Side-chain edits in a minibinder designed against a Brucellaceae tail fiber assembly protein

Target sequence: MAKFASFDSNGLPVAFYSGDIHGENIPTGAVEISHNDWLEFINNSGMRRWDGEKVVEYTPPLPMPTADDYRREIQNLIDTKAQEKDYDSGATLASYVSSTIPQWAAEAQAFVAWRDAVWLHALTELDKVQSGARSQPTIEGFLAELPTMEWP

Starting binder sequence: MSEEIKEEIEEIYEEMLKLLAEIHDLFLEIVEKLNKRREYEARGEATKLQFGFYKFADDFIEFYKELRKR

Folding the sequences together gives this model.
């Protein structure tokens, strides 16, 4: 019948107690909640918090990207750019920098210069993030600040 | 329901309450250990199971309380 909950500092439930099961073993800091509030928490795990008086909606923060997440997305952007010109990958296009076909060599040389500029910018900025000199950006925001490719 | 059967059901119910309290404590322990070891994905999965247990325990207790009234 009576339900109790313990909450963390964000108002998220960490434990539920019942007088029927726990009796006198309910922690003194636990808050009595209604059956309907208990159902709201149980049926909406992670999406509800206690504001001090009632259950309210909670939107969990998105997970922060890892260093590998940034590197993977940057590599995808580089490969996609090469594929827009019908090359299989960035590595394939880069292999043509000394091609005897002038168009292939010109495209490969411009691409390699761009790719290098992309990685130099990314490595510099991610080092700032790791040292705390820069706030960690979203993946989308970081990709948007990278140098743009100009085909010859 | 005979008086002997009601007494037997009560004894079973008392034992079940003890088991529910023990399972509750084990869930708290598992979640805490995963959290301390920074196993956050596994902690999230354990918490989902813990919340399912809370609902099961409540439903089970309500069933027995209604059964006892008969």
């Amino acid at each position: 019948m009576a339900k109790f909950a313990s909450f963390d500092s964000n108002g998220l439930p960490v434990a539920f107690y019942s007088g029927d099961i726990h009796g006198e073993n309910i922690p003194t800091g636990a808050v009595e909640i209604s059956h309907n509030d208990w159902l709201e928490f149980i049926n909406n795990s992670g999406m509800r918090r206690w504001d001090g008086e009632k259950v309210v909606e909670y939107t969990p923060p998105l997970p922060m990207p890892t260093a590998d997440d940034y590197r993977r997305e940057i590599q995808n952007l580089i490969d996609t750019k090469a594929q827009e010109k019908d090359y299989d990958s960035g590595a394939t296009l880069a292999s043509y920098v000394s091609s005897t076909i002038p168009q292939w060599a010109a495209e490969a040389q411009a691409f390699v210069a761009w790719r290098d500029a992309v990685w130099l910018h990314a490595l510099t900025e991610l080092d700032k993030v790791q040292s705390g000199a820069r706030s960690q950006p979203t993946i989308e925001g970081f990709l948007a600040e990278l140098p743009t490719m100009e085909w010859p | 329901m005979s008086e002997e059967i009601k007494e037997e059901i009560e004894e079973i119910y008392e034992e079940m309450l003890k088991l529910l309290a023990e399972i509750h404590d084990l869930f708290l322990e598992i979640v805490e250990k995963l959290n301390k070891r920074r196993e956050y994905e596994a902690r999230g999965e354990a918490t989902k199971l813990q919340f399912g247990f809370y609902k099961f325990a409540d439903d089970f207790i309500e069933f027995y309380k209604e059964l006892r009234k008969r």

The site on the tail fiber assembly protein comprised strand residues Lys3 and Val14 to Ser18, loop residues Met1 and Pro13, and helical residues Asp20 to His22, Trp38, Ile42 and Asn43. The 70-residue binder faced it with two helices. All structures were predicted, and outcomes came from comparing computed interface scores rather than from measurement. Each variant was built on, and compared with, the best design so far, called the working design.

The first variant, K55R, changed a lysine on the binder's second helix that grazed target Trp38, Ile42 and Asn43. It was predicted to be neutral and was not kept. The arginine lay against Ile42 and hydrogen-bonded to its backbone, but these contacts brought no evident advantage.

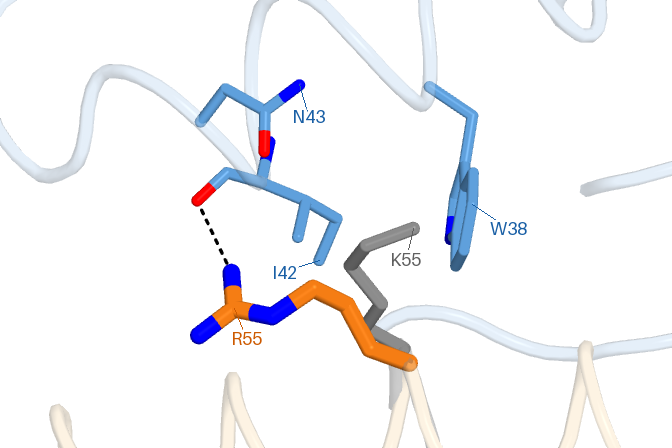
K55R near target Trp38, Ile42 and Asn43, with the old side chain gray, the new one orange and target residues blue. These views use one predicted model apiece and draw its polar contacts as dashes; some don't hold up in repeat predictions, and the text doesn't count them.

Y54N replaced the neighboring tyrosine, which rested on target Ala15, Phe16 and Ile42 and hydrogen-bonded to the Phe16 backbone. The variant ranked far lower, and the binder could not be placed reliably. The shorter, polar asparagine probably left uncovered a surface on which the interface then depended.

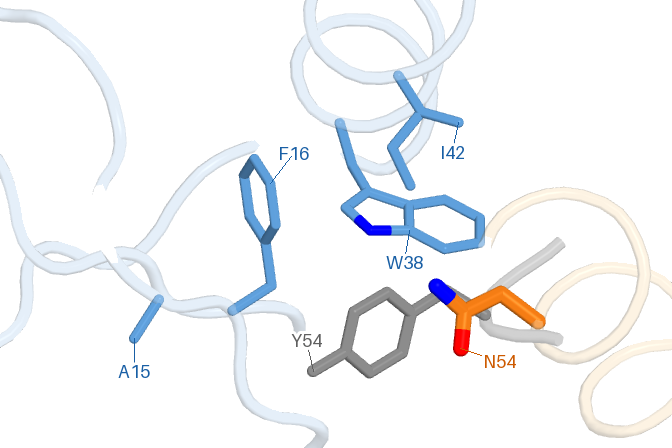
Y54N with target Ala15, Phe16, Trp38 and Ile42.

In Q50V, the edited residue was a second-helix glutamine in marginal contact with target Val14. The edit was computed to be unfavorable and left the binding arrangement uncertain. Valine is short, branches near the backbone and suits helices poorly, so it may have lost both reach and local stability.

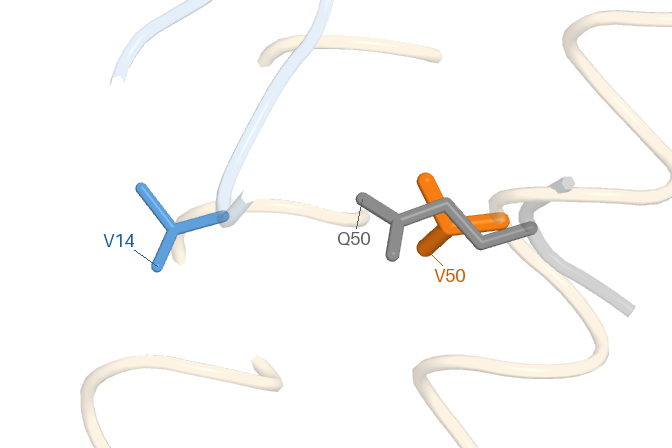
Q50V beside target Val14.

K55S returned to the lysine lying loosely near target Trp38, Ile42 and Asn43. This variant was inferior by the score. Serine retained only a faint contact with Trp38, suggesting that a long side chain, whether lysine or arginine, helped span the gap to this target helix.

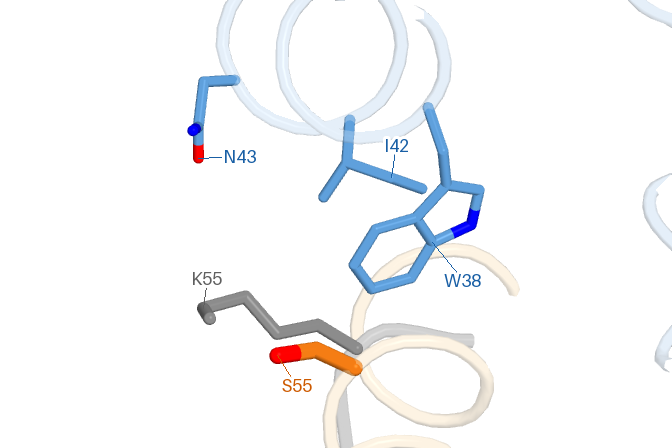
K55S with target Trp38, Ile42 and Asn43.

On the first helix, H24V replaced a histidine that lay against target Tyr17 and His22 and hydrogen-bonded to the Phe16 backbone. The edit was predicted to be strongly deleterious, and no dependable pose emerged. Valine has neither a flat ring nor a hydrogen-bonding group, and either loss could have mattered.

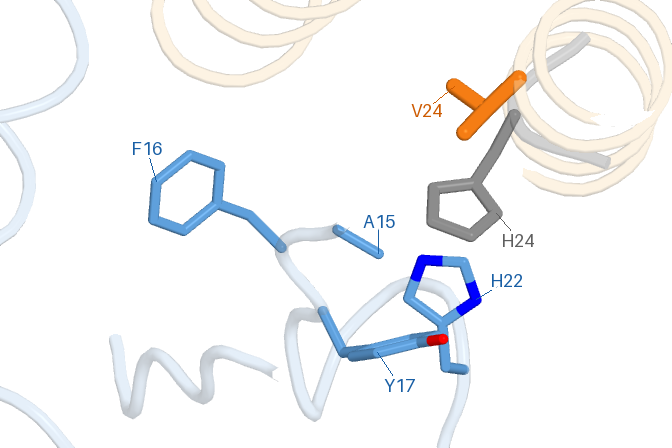
H24V, laid onto the earlier design's pose, with target Ala15, Phe16, Tyr17 and His22.

The next variant combined L17Y, L20Q and E62F. Binder Leu17 had skimmed target Asp20 and Ile21, Leu20 had rested on Ile21, and Glu62 had no persistent partner. Together the edits ranked far lower, with the binder's position unresolved. Setting a polar glutamine against the nonpolar Ile21 was one plausible cause, although no edit was tested alone.

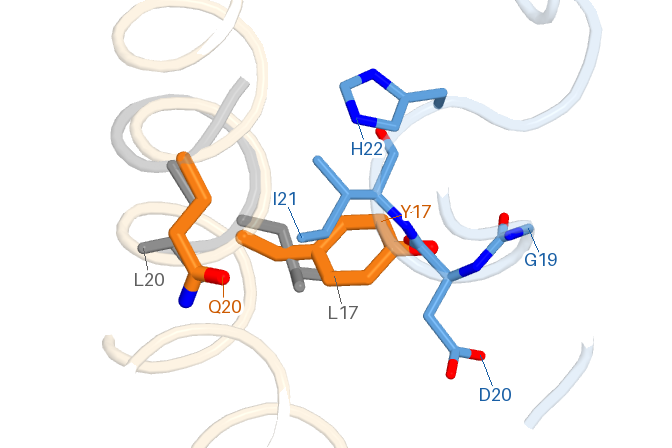
L17Y and L20Q, laid onto the earlier design's pose, with target Asp20, Ile21 and His22.

D58E, I61L and K65R were made together on the second helix. Binder Asp58 had formed a salt bridge with target Lys3 and leaned on Trp38, Ile61 had contacted target Asp20 and Ile21, and Lys65 had paired with Asp20. The combination was predicted to be neutral and was set aside. Glu58 kept the aspartate's contacts and Leu61 added target Met1, while Arg65 lost the salt bridge. These conservative changes may each have mattered little, or may have offset one another.

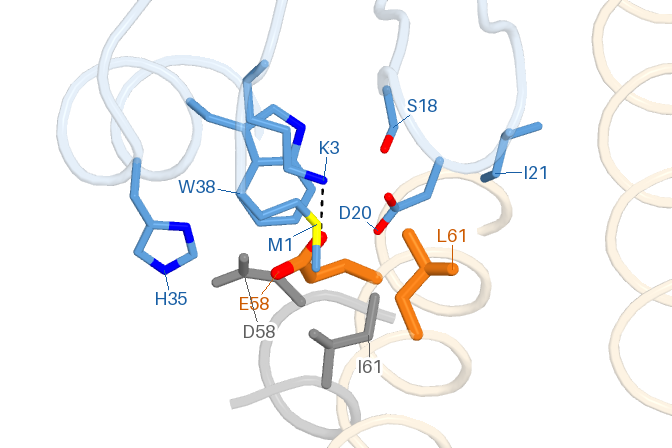
D58E and I61L with target Met1, Lys3, Asp20, Ile21 and Trp38.

Y54L revisited the tyrosine that covered target Ala15, Phe16 and Ile42 and bonded to the Phe16 backbone. It was expected to reduce affinity sharply, and the complex could not be modelled with confidence. Like asparagine, leucine lacks the ring and hydroxyl, so nonpolar character alone apparently could not stand in for tyrosine in this working design.

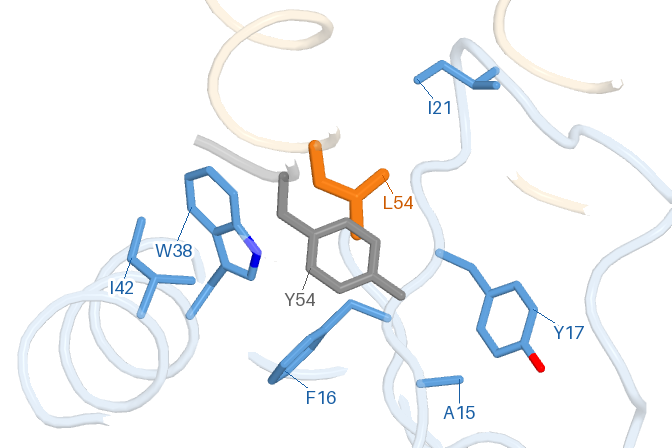
Y54L with target Ala15, Phe16, Trp38 and Ile42.

D58F exchanged the aspartate that paired with target Lys3 and touched Trp38. The variant ranked far higher and became the working design. The phenylalanine contacted target Met1, Lys3, Phe16, Tyr17, Ser18 and Trp38, and filling this partly aromatic hollow probably outweighed the lost salt bridge. Elsewhere, binder His24 traded its hydrogen bond to the Phe16 backbone for one to His22, and Tyr54 gained contact with Trp38. Binder Leu28 loosened from target Ala15, and Phe51 from Ser45.

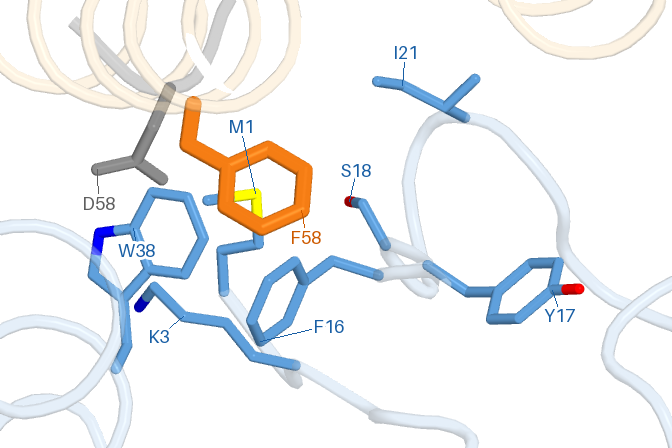
D58F among target Met1, Lys3, Phe16, Tyr17, Ser18 and Trp38.

L28F altered a first-helix leucine that now only brushed target Ala15 and Tyr17. The edit was computed to be unfavorable. The ring settled against Ala15, and binder His24 switched its hydrogen bond from His22 back to the Phe16 backbone. These contacts did not clearly explain the decline.

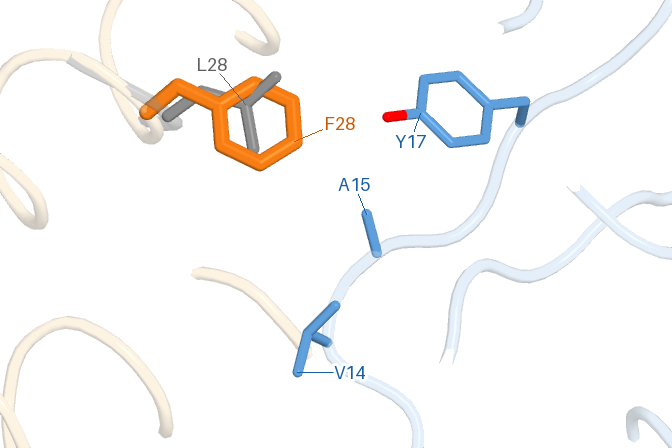
L28F with target Val14, Ala15 and Tyr17.

F58W enlarged the ring seated among target Met1, Lys3, Phe16, Tyr17, Ser18 and Trp38. It ranked lower. Tryptophan kept those partners and added Ile21, while binder Tyr54 shifted from Trp38 to Ile42 and Leu17 met target Asp20. The larger ring may have crowded the hollow, so its additional contact need not have meant a better fit.

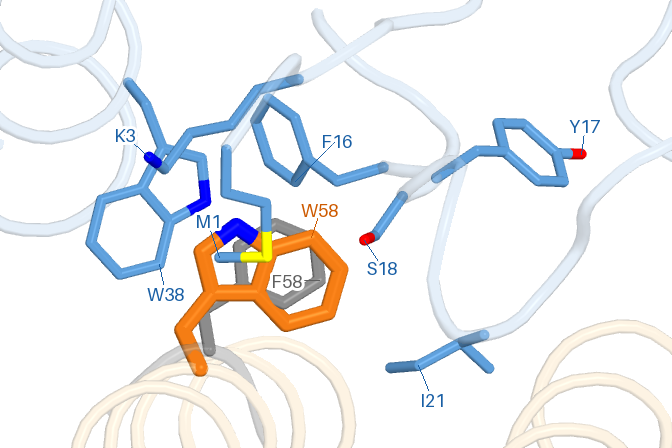
F58W among target Met1, Lys3, Phe16, Tyr17, Ile21 and Trp38.

K65R was then made alone, at the lysine salt-bridged to target Asp20. The ranking was essentially unchanged, and lysine stayed. Here arginine preserved the salt bridge and also reached target Met1, suggesting that either basic residue could serve.

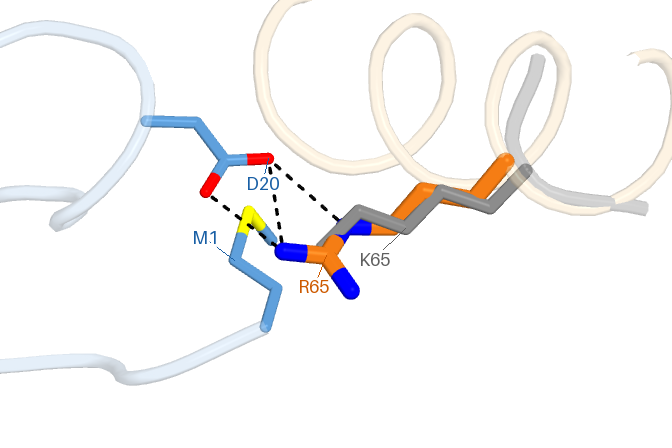
K65R with target Met1 and Asp20.

Another variant carried L20F, Y54S and K55R. Binder Leu20 had contacted target Ile21, and Lys55 had contacted Ile42. Tyr54 had lain against Ala15, Phe16 and Trp38 and bonded to the Phe16 backbone. The set was predicted to be beneficial, and all three edits were carried forward. Phe20 stayed on Ile21, Ser54 only grazed Phe16 and Trp38, and Arg55 lay along Trp38 and Ile42 with a hydrogen bond to Asn43. Binder His24 lost its bond to His22, and Phe51 its contact with Ile42.

No single edit could be credited. The tolerance of serine was notable, given the earlier results with asparagine and leucine at position 54. With Phe58 now anchoring the interface, and Arg55 reaching Trp38, the tyrosine may have become dispensable.

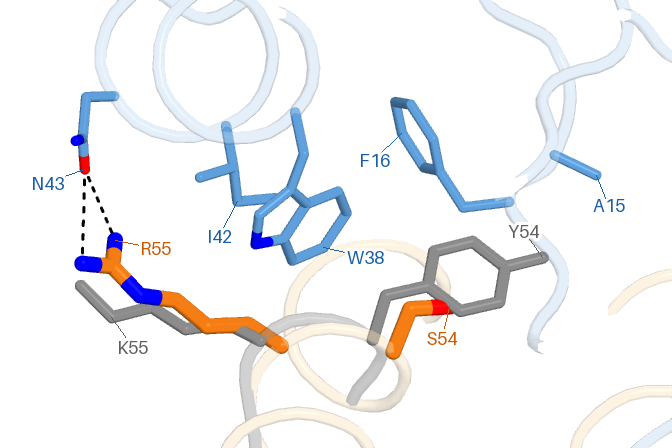
Y54S and K55R with target Ala15, Phe16, Trp38, Ile42 and Asn43.

F58H changed the phenylalanine, which by then touched target Met1, Lys3, Phe16, Tyr17, Ser18, Ile21 and Trp38. The variant was far inferior by the score. Histidine hydrogen-bonded to Lys3 and contacted Met1, His35 and Trp38, but gave up Phe16, Tyr17, Ser18 and Ile21. Binder Ser54 gained a hydrogen bond to Trp38, and Phe51 regained Ile42. The smaller, more polar ring probably left the hollow underfilled.

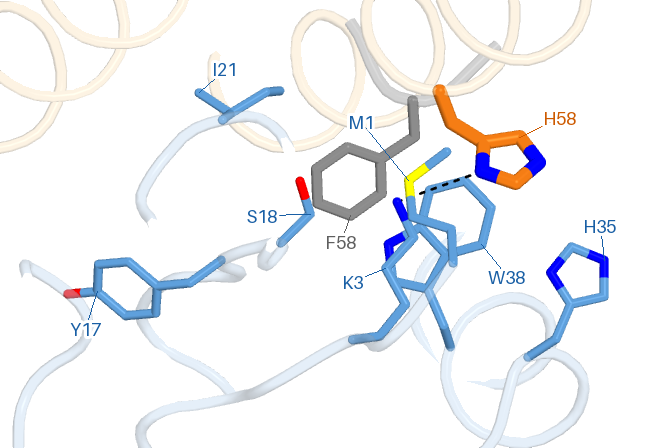
F58H with target Met1, Lys3, Tyr17, Ser18, His35 and Trp38.

Y40P replaced a second-helix tyrosine that had no lasting contact with the target. It was predicted to be neutral and was not adopted. Proline likewise stayed out of the interface. Although it commonly disrupts helices, any such cost was not apparent in the comparison.

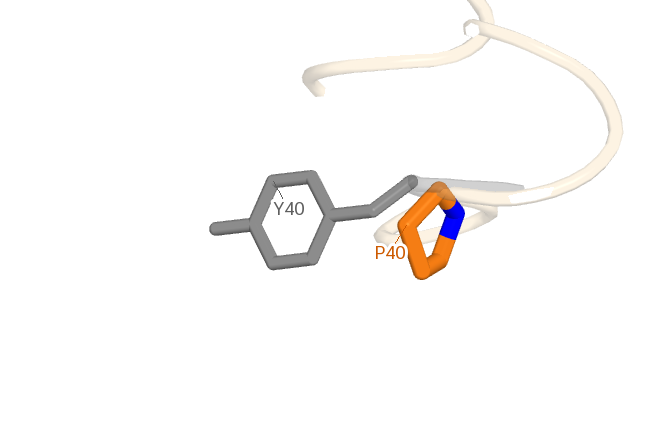
Y40P, with no target residue close enough to be drawn.

S54W, R55F and F58E were applied together. Binder Ser54 had lightly touched target Phe16 and Trp38, Arg55 had engaged Trp38, Ile42 and Asn43, and Phe58 had occupied the hollow beside Lys3. A large reduction in affinity was expected, and the binder had no well-defined placement. Exchanging the ring at 58 for a charge was a likely contributor, but the added bulk at 54 and the lost arginine could not be excluded.

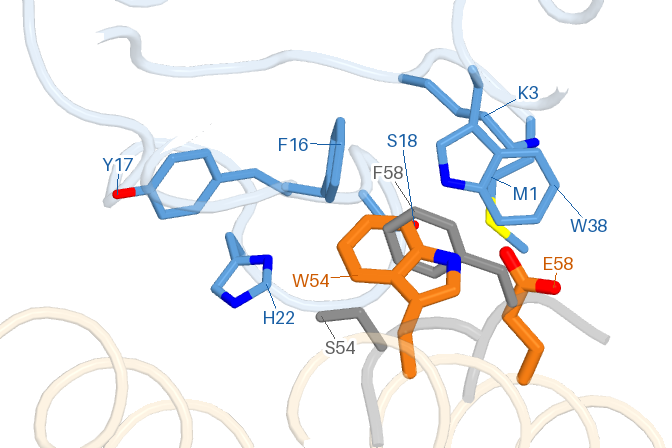
F58E and S54W with target Met1, Lys3, Phe16, Tyr17 and Trp38.

E62D shortened a second-helix glutamate at the fringe of target Met1. The variant ranked about level with the working design, which was retained. Aspartate kept the same charge and a similarly tenuous contact, consistent with a peripheral role.

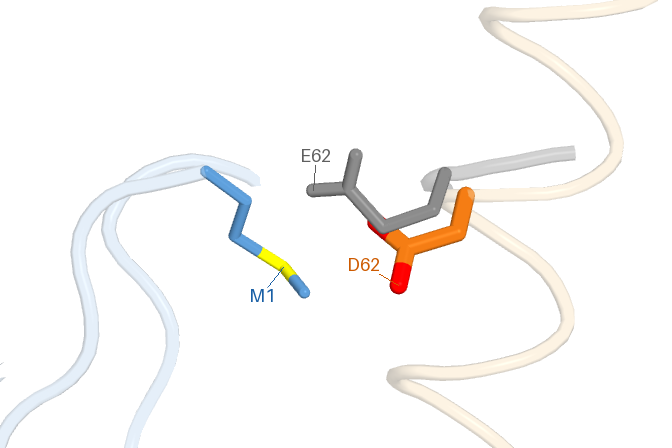
E62D beside target Met1.

Q50M replaced the glutamine, which at this stage hydrogen-bonded to the backbone of target Val14. The edit was expected to enhance affinity and entered the working design. Methionine lay against target Ala15, while binder His24 recovered its hydrogen bond to the Phe16 backbone and Glu62 formed one to the Met1 backbone. Unlike the valine tried earlier, methionine is long, flexible and helix-friendly, which may have let it bring a nonpolar surface to the target strand.

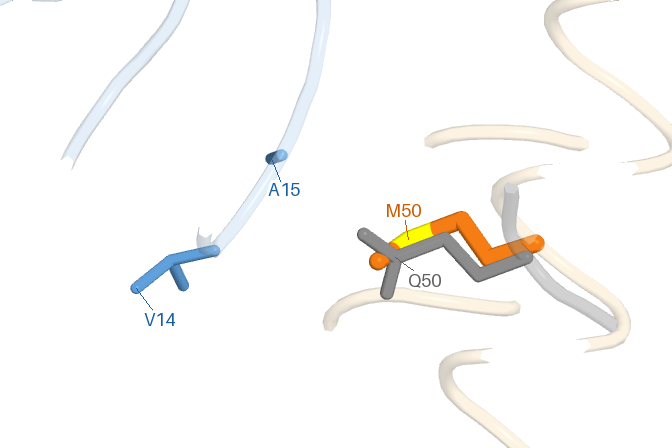
Q50M with target Val14 and Ala15.

F51Y added a hydroxyl to the second-helix ring resting on target Pro13, Val14 and Phe16. It was computed to be strongly unfavorable. Tyrosine hydrogen-bonded to the Pro13 backbone and kept Phe16, but lost its close fit against Pro13 and Val14. Accommodating the polar group probably displaced the ring from this nonpolar patch.

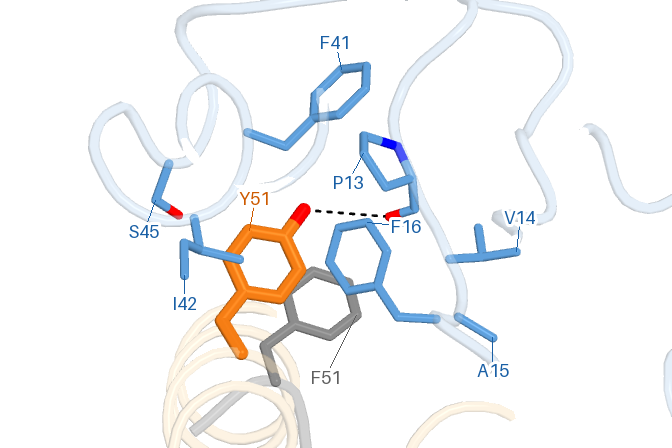
F51Y with target Pro13, Val14, Phe16 and Ile42.

The best design overall was therefore the one obtained with Q50M, carrying L20F, Q50M, Y54S, K55R and D58F. It ranked far higher than the starting binder, and its interface was predicted with confidence.

Final binder sequence: MSEEIKEEIEEIYEEMLKLFAEIHDLFLEIVEKLNKRREYEARGEATKLMFGFSRFAFDFIEFYKELRKR

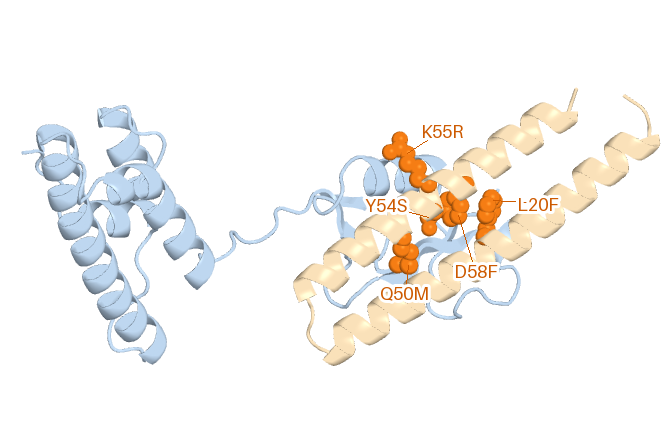
The final complex, with the target pale blue, the binder pale orange and side chains differing from the start shown as orange spheres.

For this target, the predictions favored a binder built around two phenylalanines and a histidine. Phe58 filled the hollow between target Lys3, Phe16, Tyr17 and Trp38, where it outranked aspartate, histidine and tryptophan. Phe51 covered target Pro13, Val14 and Phe16. His24 combined ring contacts at target Tyr17 and His22 with hydrogen bonds to the Phe16 backbone and His22.

Around this core, the predictions favored a long nonpolar side chain at binder position 50, facing target Ala15, and a long basic one at 55, facing Trp38, Ile42 and Asn43. The better-ranked designs also kept nonpolar residues at 20 and 61 against target Ile21, and either lysine or arginine suited position 65 opposite Asp20. Position 54 depended on context: tyrosine was strongly preferred in the starting design, and serine was accepted only alongside Phe20, Arg55 and Phe58. Changes to avoid, by these predictions, were a polar or oversized residue at 58, a hydroxyl on the ring at 51, valine at 24 or 50, serine at 55 and phenylalanine at 28. At positions 51 and 58, a close nonpolar fit appeared to matter more than an added hydrogen bond.